# Side-chain changes in an antibody Fv modelled against a Cytophagales response regulator

The site on this response regulator from Cytophagales mixes small and hydrophobic helical residues with acidic and basic side chains, next to a polar loop. A binder has to cover the nonpolar surface without stranding the charges around it. All structures and binding effects described here were predicted by computation, not measured.

Target sequence: MLDKPFKVFLVDDDPFCRQLMEQAIRGLDFQDVHSFDNGAACLDALIDEPDIIFLDQMMGSVSGTDALKAIKRFNPDIYVVLVSGQQQVQVAVDSLKYGAFDYVVKDEQLLDRITAVLTKIGQVQELLASRQKTKSKFLSLFSL

Starting Fv: VH: EVQLVESGGGLVQPGKSLKLSCEASGFIFSEYEMHWVRQAPGRGLESVAYINRDGSSTKYADAVKGRFTVSRDNAKNLLFLQMNILKSEDTAMYYCARLNPLAGYWGQGTMVTVSS VL: DIQMTQSPSSLPASLGDRVTINCQASQDIGHKINWYQQKPGKAPKLLIYYGFLLEDGVPSRFSGSGSGRDSSFTISSLESEDIGSYYCQQNKNLLVTFGPGTKLEIK

Structure prediction before any mutation:
């Protein structure tokens, strides 16, 4: 599981889906969760430096794919997970093209899929932290 | 790659009608709001019409309201502009565009000339 | 309706100059402004979206800033390929509107 200090944004214009997903993420001990009902509000809040964004594909006049592109332009280190009501090959291809971490379908397994994605992000963070500690030890041998 | 290809332009007499088409590819057309924008020769860009994703809501510039109708066929990836009661001031290059605060994709345009 | 103004209307400049184009909206539009370059006989090309974000493949000498009613577009060092017309566009309303344009010319 990911470390609790991660800041999570949740962007979905459906209040039922937004509440369901927020409860699921908080149930996994993420304390710092912020919800948005549109992509523009999410973009305006990026200065708060979220670590993870769950991003709905179907949002009013701005698609999740367009928002994904903008988020990664702003900060490529943000983990963006695109969430869609139906599995669509073009959306999956576009999400990979624009650097989404993962693509998740809203089906009866949604809570399991969220857990799996957050677990994957945690594993990547553990790997990155291990590499940083190894580099730090190596560099410190030369600066003593 | 997003592609928008307009067609149906040409020379037409004042008071007549013309229908423009735009074929979209490289994106899921039904997920995007669409626009028509025009540019008279030597002039700036002017919005003409807006249509939402399922075609249930439209908006028009005052200059074309009541004369022009935007529509879409999501099964065929087509956007249309029906132009009735054409006037000389409607002479312009007409662009099909996919616009929102995060995107701006344009076709190459189709020329409409309204002249007697 | 949101009216857009744009200044200057014509901008003669030399290669290497820093060029700034200003745009004003009749009401607060936040960051919902896009900037386009248009070459003669061509469709507009998106350069900057959401006020400050650089479109893919656009050189980093292009930038945008501002929010609310006042926005600006800057070319840090003008190159010959930058000659053309530039338009701002508000995207707060469903029916978008454009500034009247700025024609950028070599002195």
């Amino acid at each position: 599981m990911l470390d609790k200090p991660f800041k999570v944004f949740l962007v979905d214009d459906d209040p039922f889906c937004r509440q369901l997903m927020e409860q699921a993420i908080r149930g996994l001990d993420f304390q710092d969760v912020h919800s948005f009902d549109n992509g523009a509000a999410c973009l305006d809040a990026l200065i708060d430096e979220p670590d993870i964004i769950f991003l709905d594909q179907m949002m009013g006049s701005v698609s999740g794919t367009d928002a994904l592109k903008a988020i990664k332009r702003f900060n490529p280190d943000i983990y963006v997970v695109l969430v869609s009501g139906q599995q669509q090959v073009q959306v999956a291809v576009d999400s990979l093209k624009y650097g989404a971490f993962d693509y998740v379908v809203k089906d009866e397994q949604l809570l399991d899929r969220i857990t799996a994605v957050l677990t994957k992000i945690g594993q990547v963070q553990e790997l990155l932290a291990s590499r940083q500690k190894t580099k730090s030890k190596f560099l410190s041998l030369f600066s003593l | 790659e997003v592609q928008l290809v307009e067609s149906g332009g040409g020379l037409v007499q004042p008071g007549k009608s013309l229908k423009l088409s735009c074929e979209a590819s490289g994106f899921i057309f039904s997920e995007y709001e669409m626009h028509w924008v025009r540019q008279a020769p030597g002039r700036g860009l002017e919005s003409v019409a807006y249509i939402n994703r399922d075609g249930s809501s439209t908006k028009y510039a005052d200059a074309v309201k009541g004369r022009f109708t935007v529509s879409r066929d999501n099964a065929k990836n087509l956007l249309f502009l029906q132009m009735n009661i054409l006037k000389s001031e409607d002479t312009a290059m007409y662009y099909c565009a996919r616009l929102n605060p995060l995107a701006g994709y344009w076709g190459q345009g189709t020329m409409v000339t309204v002249s007697s | 309706d949101i009216q857009m103004t744009q200044s200057p209307s014509s901008l003669p400049a030399s290669l290497g100059d820093r060029v700034t184009i200003n745009c004003q909206a009749s009401q607060d539009i936040g960051h919902k402004i896009n900037w386009y370059q248009q070459k003669p006989g061509k469709a507009p090309k998106l350069l900057i979206y959401y006020g400050f974000l650089l479109e893919d493949g656009v050189p980093s000498r292009f930038s945008g800033s501002g929010s609310g009613r006042d926005s600006s577009f800057t070319i840090s060092s003008l190159e010959s390929e930058d000659i053309g017309s530039y338009y701002c566009q508000q995207n707060k309303n469903l029916l978008v509107t454009f500034g009247p344009g700025t024609k950028l010319e070599i002195k």

The prefixes H: and L: mark the binder's heavy and light chains, and unprefixed residues belong to the target. Numbering is sequential along each chain.

In the starting model, CDR-H3 lay against Leu43, Val62, Asp66, Ala67 and Ala70. CDR-H1 and CDR-H2 met the loop from Gln57 to Ser63, while CDR-L2 reached from Ala40 and Asp44 to Lys69, Arg73 and Phe74. A script chose the changes, and each mutant was compared with the parent sequence, the best design at that point.

## Mutant 1: H:G26L and L:D56Y

Predicted binding was stronger with H:G26L and L:D56Y, and both changes entered the parent sequence. In CDR-L2, L:Asp56 had formed a salt bridge with Arg73, whereas the tyrosine packed against that arginine. Framework residue L:Tyr49 also gained contact with Lys69. In CDR-H1, H:Leu26 grazed Gln90, where the glycine had made no lasting contact. An aromatic ring can lie along an arginine side chain, which may have offset the lost ion pair, but the two changes were not separated.

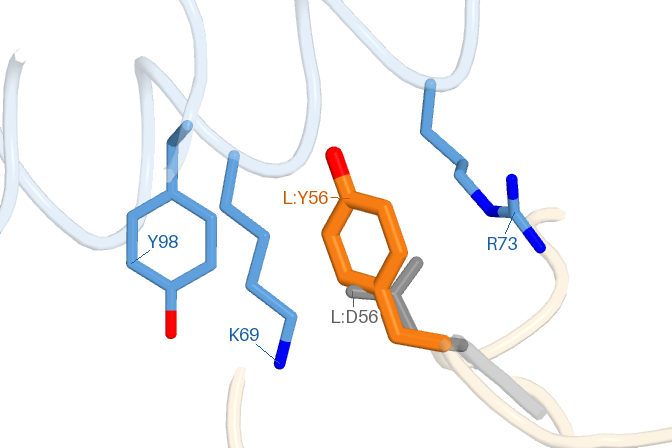
L:D56Y with target residues Lys69, Arg73 and Tyr98, showing the old side chain in gray, the new one in orange and the target residues in blue. Only one of the repeated predictions is pictured each time, with dashes for its possible hydrogen bonds; the description keeps to bonds found in a majority of the models.

## Mutant 2: H:E31D and L:Y49M

Combining H:E31D with L:Y49M sent computed binding sharply down, and the parent sequence was kept. H:Glu31 in CDR-H1 had hydrogen-bonded to Gln57 and touched Met58, while L:Tyr49 had rested on Lys69 and Ala70. The changes shortened an acid and replaced a ring with a flexible chain. The mutant could not be placed reliably on the target, so contacts offered no explanation.

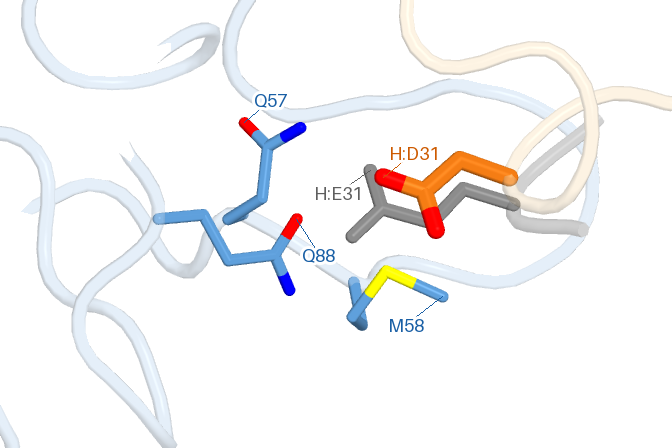
H:E31D with target residues Gln57, Met58 and Gln88.

## Mutant 3: H:Y32N

The single change H:Y32N improved the modelled interface and was carried forward. H:Tyr32 in CDR-H1 had packed against Ser63 and hydrogen-bonded to it, whereas the asparagine only brushed Ser63 and Asp66. The contacts therefore did not account for the gain. A small, neutral amide may fit this polar spot more easily than a bulky ring.

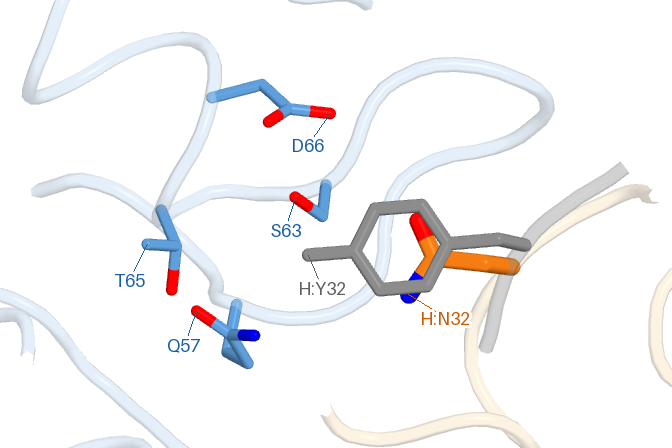
H:Y32N with target residues Gln57, Ser63, Thr65 and Asp66.

## Mutant 4: H:L102F, L:H31N and L:G51S

The mutant carrying H:L102F, L:H31N and L:G51S was expected to be a stronger binder and became the parent sequence. In CDR-H3, H:Phe102 kept the leucine's contacts with Leu43, Val62, Asp66, Ala67 and Ala70, reached Gly39, and added a backbone hydrogen bond to Lys69. Nearby, H:Asn100 lost its hydrogen bond to the Ser61 backbone.

L:Asn31, like the histidine before it, only skimmed Asp44, and position L:51 still had no consistent target contact. Fuller coverage of the hydrophobic patch by the ring was thus the likeliest source of the gain, although it was not isolated.

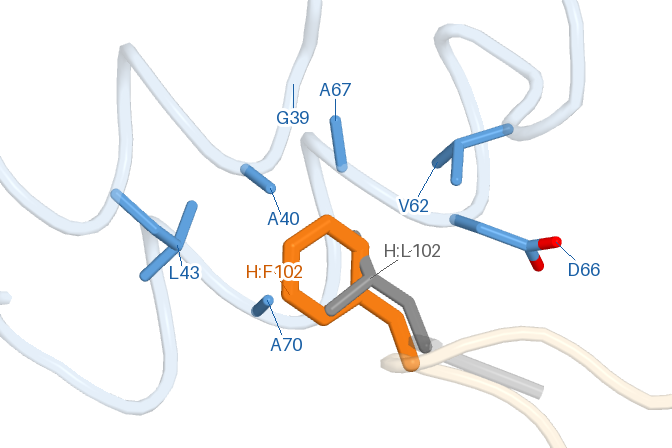
H:L102F with target residues Gly39, Ala40, Leu43, Val62, Asp66, Ala67 and Ala70.

## Mutant 5: H:L26M, H:R98Q, H:N100E and L:F52H

With H:L26M, H:R98Q, H:N100E and L:F52H, predicted binding was far weaker, and the changes were dropped. No dependable bound structure emerged. In the parent, Asp66 accepted a salt bridge from H:Arg98 and a hydrogen bond from H:Asn100. Removing the positive charge and placing a glutamate beside this aspartate plausibly turned attraction into repulsion. The other changes may also have contributed, since L:Phe52 had packed against Phe74 and the H:Leu26 backbone had by now formed a hydrogen bond to Gln90.

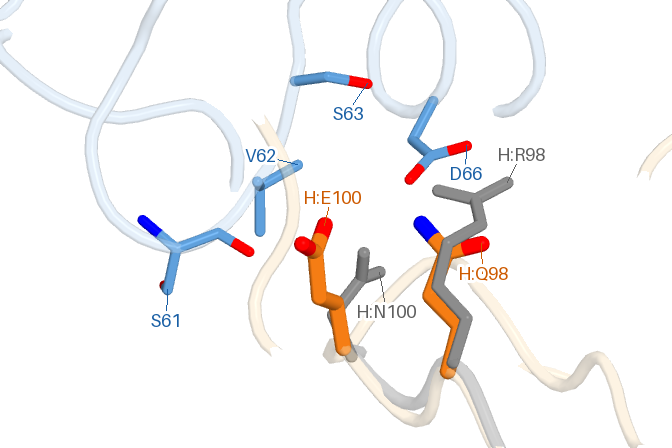
H:N100E and H:R98Q, laid onto the parent's pose, with target residues Ser61, Val62, Ser63 and Asp66.

## Mutant 6: H:E33N, H:F102S and L:Y50I

H:E33N, H:F102S and L:Y50I together made the modelled interface deteriorate severely, leaving the parent unchanged and the mutant's placement uncertain. Serine is probably too small and polar to cover the patch under H:Phe102. L:Tyr50 had packed against Ala40 and Leu43 while hydrogen-bonding to Asp44 and the Ala40 backbone, and an isoleucine side chain cannot make such bonds. H:Glu33 had rested on Ser61. The loss could not be divided among the changes.

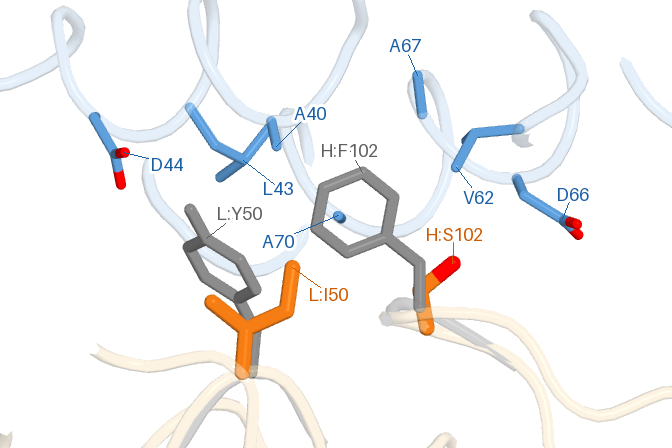
H:F102S and L:Y50I, laid onto the parent's pose, with target residues Ala40, Leu43, Asp44, Val62, Asp66, Ala67 and Ala70.

## Mutant 7: H:A103V, L:Y49Q and L:L53Q

The set H:A103V, L:Y49Q and L:L53Q was expected to hurt binding greatly and was discarded. It gave no trustworthy model of the complex. L:Tyr49 and L:Leu53 had jointly covered Lys69, Ala70, Arg73 and Phe74, a surface that includes the hydrocarbon stems of the basic residues. Polar glutamines may suit it poorly. Valine also added bulk where H:Ala103 had lain just within reach of Asp66.

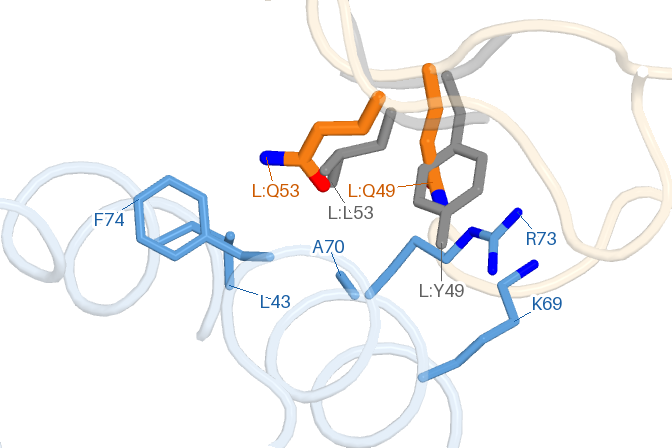
L:L53Q and L:Y49Q, laid onto the parent's pose, with target residues Leu43, Lys69, Ala70, Arg73 and Phe74.

## Mutant 8: H:L26G, L:F52R, L:L53F and L:Y56D

Computed binding fell steeply with H:L26G, L:F52R, L:L53F and L:Y56D, so the parent stood. The binding mode was unresolved. Two changes reversed mutant 1, removing a tyrosine that now packed against Lys69, Arg73 and Tyr98. The others altered both residues that contacted Phe74. Arginine at L:52 brought positive charge toward a basic helix, and phenylalanine at L:53 may have crowded the space the leucine occupied.

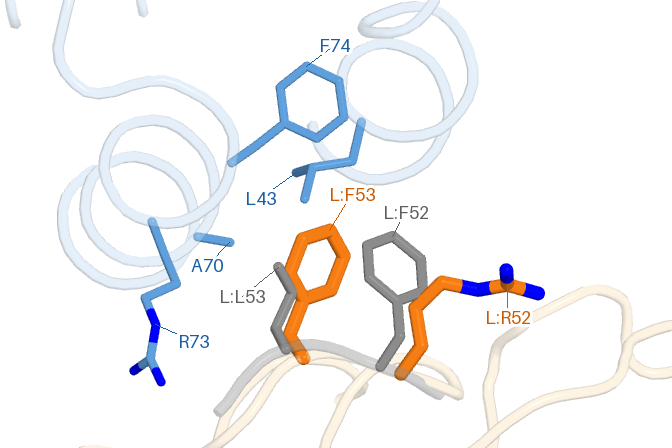
L:L53F and L:F52R with target residues Leu43, Ala70, Arg73 and Phe74.

## Mutant 9: H:L26Y, H:F27Y, H:E31D and L:L54F

H:L26Y, H:F27Y, H:E31D and L:L54F gave an expected weaker binder, which was not retained. H:Tyr26 lost the backbone hydrogen bond to Gln90, and H:Tyr27 stayed marginal there. H:Asp31 preserved the glutamate's contacts with Gln57 and Met58, and L:Phe54 kept the backbone hydrogen bond to Arg73.

Elsewhere, H:Pro101 gained contact with Val62, but H:Phe102 lost its bond to Lys69, and L:Leu53 and L:Tyr56 no longer packed against Arg73. This loosening along the basic helix may explain the decline.

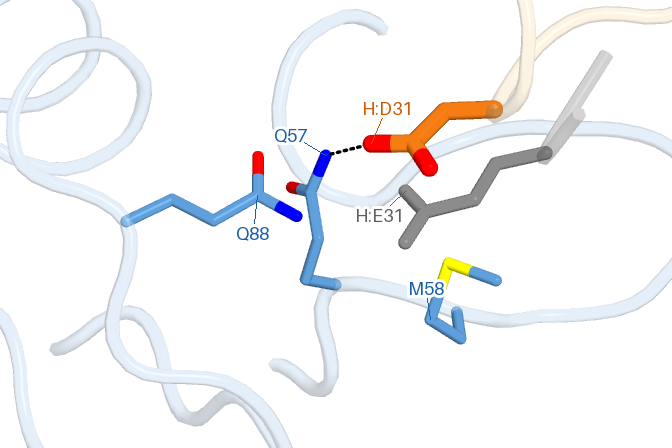
H:E31D with target residues Gln57, Met58 and Gln88.

## Mutant 10: H:I28L, H:E31D, H:P101I and L:Y49M

Computed binding went up with H:I28L, H:E31D, H:P101I and L:Y49M, and all four joined the parent sequence. In CDR-H3, H:Pro101 had scarcely reached Val62, whereas isoleucine packed against both Val62 and Ala40. H:Leu28 contacted Gln88 and Val91 in place of Gln90. L:Met49 added Arg73 to the tyrosine's contacts with Lys69 and Ala70. H:Asp31 held the hydrogen bond to Gln57 but lost Met58.

Broader nonpolar packing was a reasonable explanation for the gain. H:E31D and L:Y49M were also the pair in mutant 2, so their effect apparently depended on the surrounding sequence.

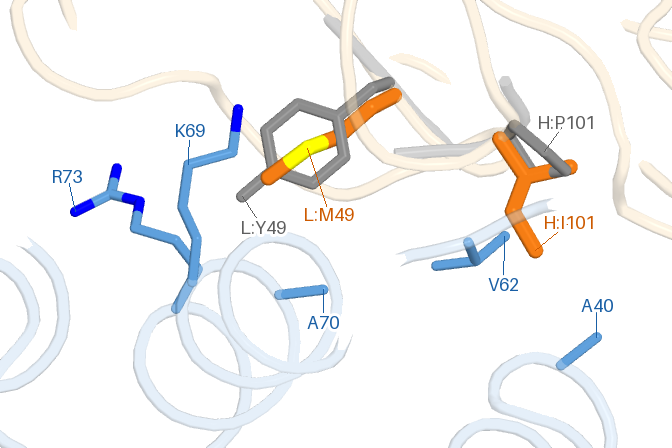
L:Y49M and H:P101I with target residues Ala40, Val62, Lys69, Ala70 and Arg73.

## Mutant 11: H:F102L and L:K32M

Predicted binding was weaker after H:F102L and L:K32M, and neither was kept. The leucine gave up Gly39 and the backbone hydrogen bond to Lys69, while position L:32 remained at the fringe of Ala40. H:Asp31, H:Arg53 and L:Met49 lost contacts with Gln57, Met58 and Lys69, respectively. New hydrogen bonds to Ser61 and Asp44 and added packing on Arg73 evidently did not compensate. The result mirrored mutant 4, supporting a preference for phenylalanine at H:102, though again alongside another change.

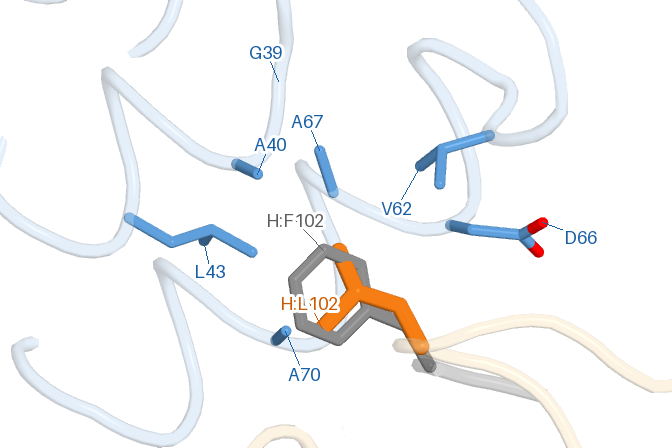
H:F102L with target residues Gly39, Ala40, Leu43, Val62, Asp66, Ala67 and Ala70.

## Mutant 12: L:F52Y

L:F52Y left computed binding essentially unchanged, and the parent kept its phenylalanine. Both rings packed against Phe74. The added hydroxyl found no hydrogen-bond partner on the target, suggesting that the ring supplied the useful contact.

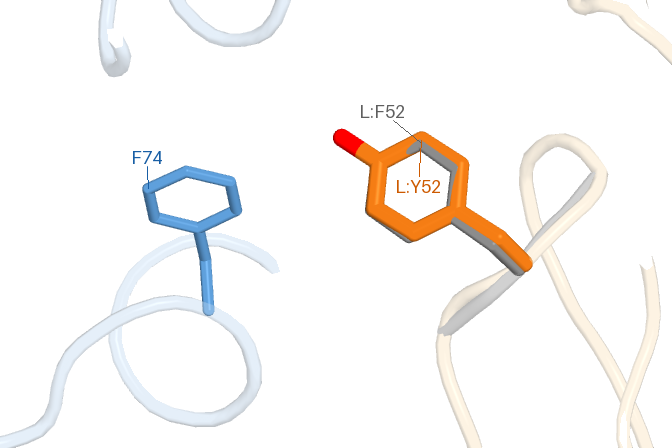
L:F52Y with target residue Phe74.

## Mutant 13: H:L28I, H:N100S, H:F102P and L:Y50W

The modelled interface deteriorated markedly with H:L28I, H:N100S, H:F102P and L:Y50W, which were set aside. H:Ser100 lost the asparagine's contacts with Val62 and Asp66, and H:Pro102 touched only Lys69 and Ala70. L:Trp50 kept a hydrogen bond to Asp44 and reached Val62, but lost the bond to the Ala40 backbone.

The Fv shifted, moving position H:28 onto Asp94 and Tyr98 and breaking CDR-H1 contacts with Gln57, Ser61 and Gln90. Smaller side chains in CDR-H3 probably weakened its anchoring, which new contacts with Asp44, Leu46 and Arg73 did not make up for.

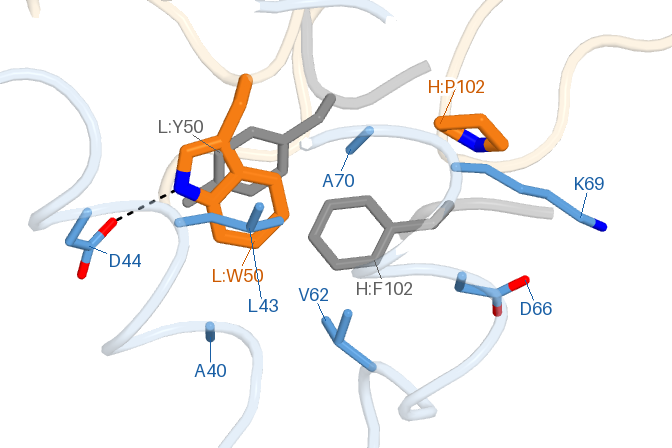
H:F102P and L:Y50W with target residues Ala40, Leu43, Asp44, Val62, Asp66, Lys69 and Ala70.

## Mutant 14: H:N32D, L:N31D, L:Y50S and L:L54W

A much weaker binder was expected from H:N32D, L:N31D, L:Y50S and L:L54W, so the parent was retained. No credible placement was obtained. The new aspartates replaced neutral amides next to Asp66 and Asp44, where like charges could repel. Serine at L:50 removed the ring that had covered Ala40 and Leu43 and was probably too short to reach Asp44. Tryptophan added bulk at L:54, which had bonded to Arg73 through its backbone.

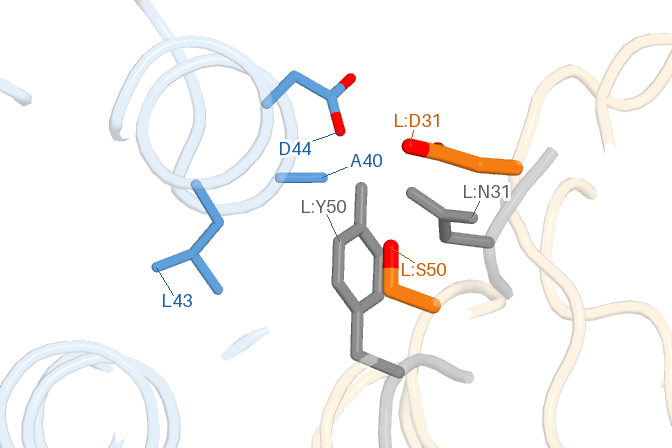
L:Y50S and L:N31D with target residues Ala40, Leu43 and Asp44.

## Final design and site preferences

Mutant 10 was the best design overall, carrying the changes from mutants 1, 3, 4 and 10. Its predicted binding was far stronger than that of the starting Fv, and its interface was modelled with confidence.

Final Fv: VH: EVQLVESGGGLVQPGKSLKLSCEASLFLFSDNEMHWVRQAPGRGLESVAYINRDGSSTKYADAVKGRFTVSRDNAKNLLFLQMNILKSEDTAMYYCARLNIFAGYWGQGTMVTVSS VL: DIQMTQSPSSLPASLGDRVTINCQASQDIGNKINWYQQKPGKAPKLLIMYSFLLEYGVPSRFSGSGSGRDSSFTISSLESEDIGSYYCQQNKNLLVTFGPGTKLEIK

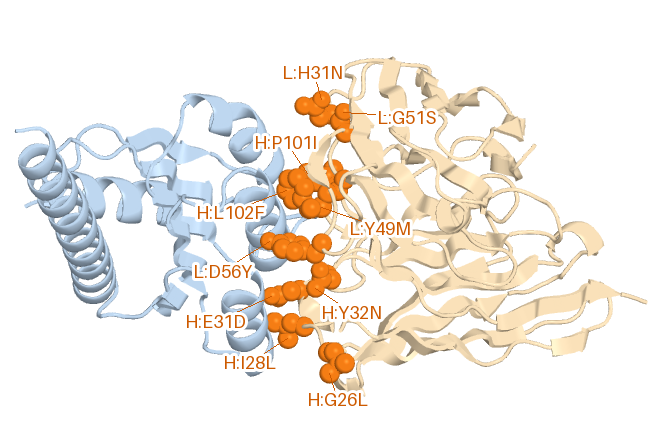
The final complex, with the target in pale blue, the binder in pale orange and side chains that differ from the start as orange spheres.

The predictions favored a hydrophobic CDR-H3 anchor, with phenylalanine at H:102 over Leu43, Val62, Ala67 and Ala70, and isoleucine at H:101 against Ala40 and Val62. Beside it, they favored complementary partners for the target's acids: H:Arg98 and H:Asn100 for Asp66, and L:Tyr50, offering both a ring and a hydroxyl, for Asp44.

Along Lys69, Arg73 and Phe74, the preferred design packed with L:Met49, L:Leu53, L:Tyr56 and an aromatic ring at L:52, while L:Glu55 and H:Tyr105 met the charged end of Lys69. In CDR-H1, it placed leucines near Gln90 and Val91, and asparagine was favored over tyrosine at H:32.

Most changes were tested in groups, so the cautions remain inferences. The predictions disfavored new acids beside Asp44 or Asp66, small residues at H:102, loss of the tyrosine at L:50, and polar replacements for the side chains covering Ala70 and Phe74.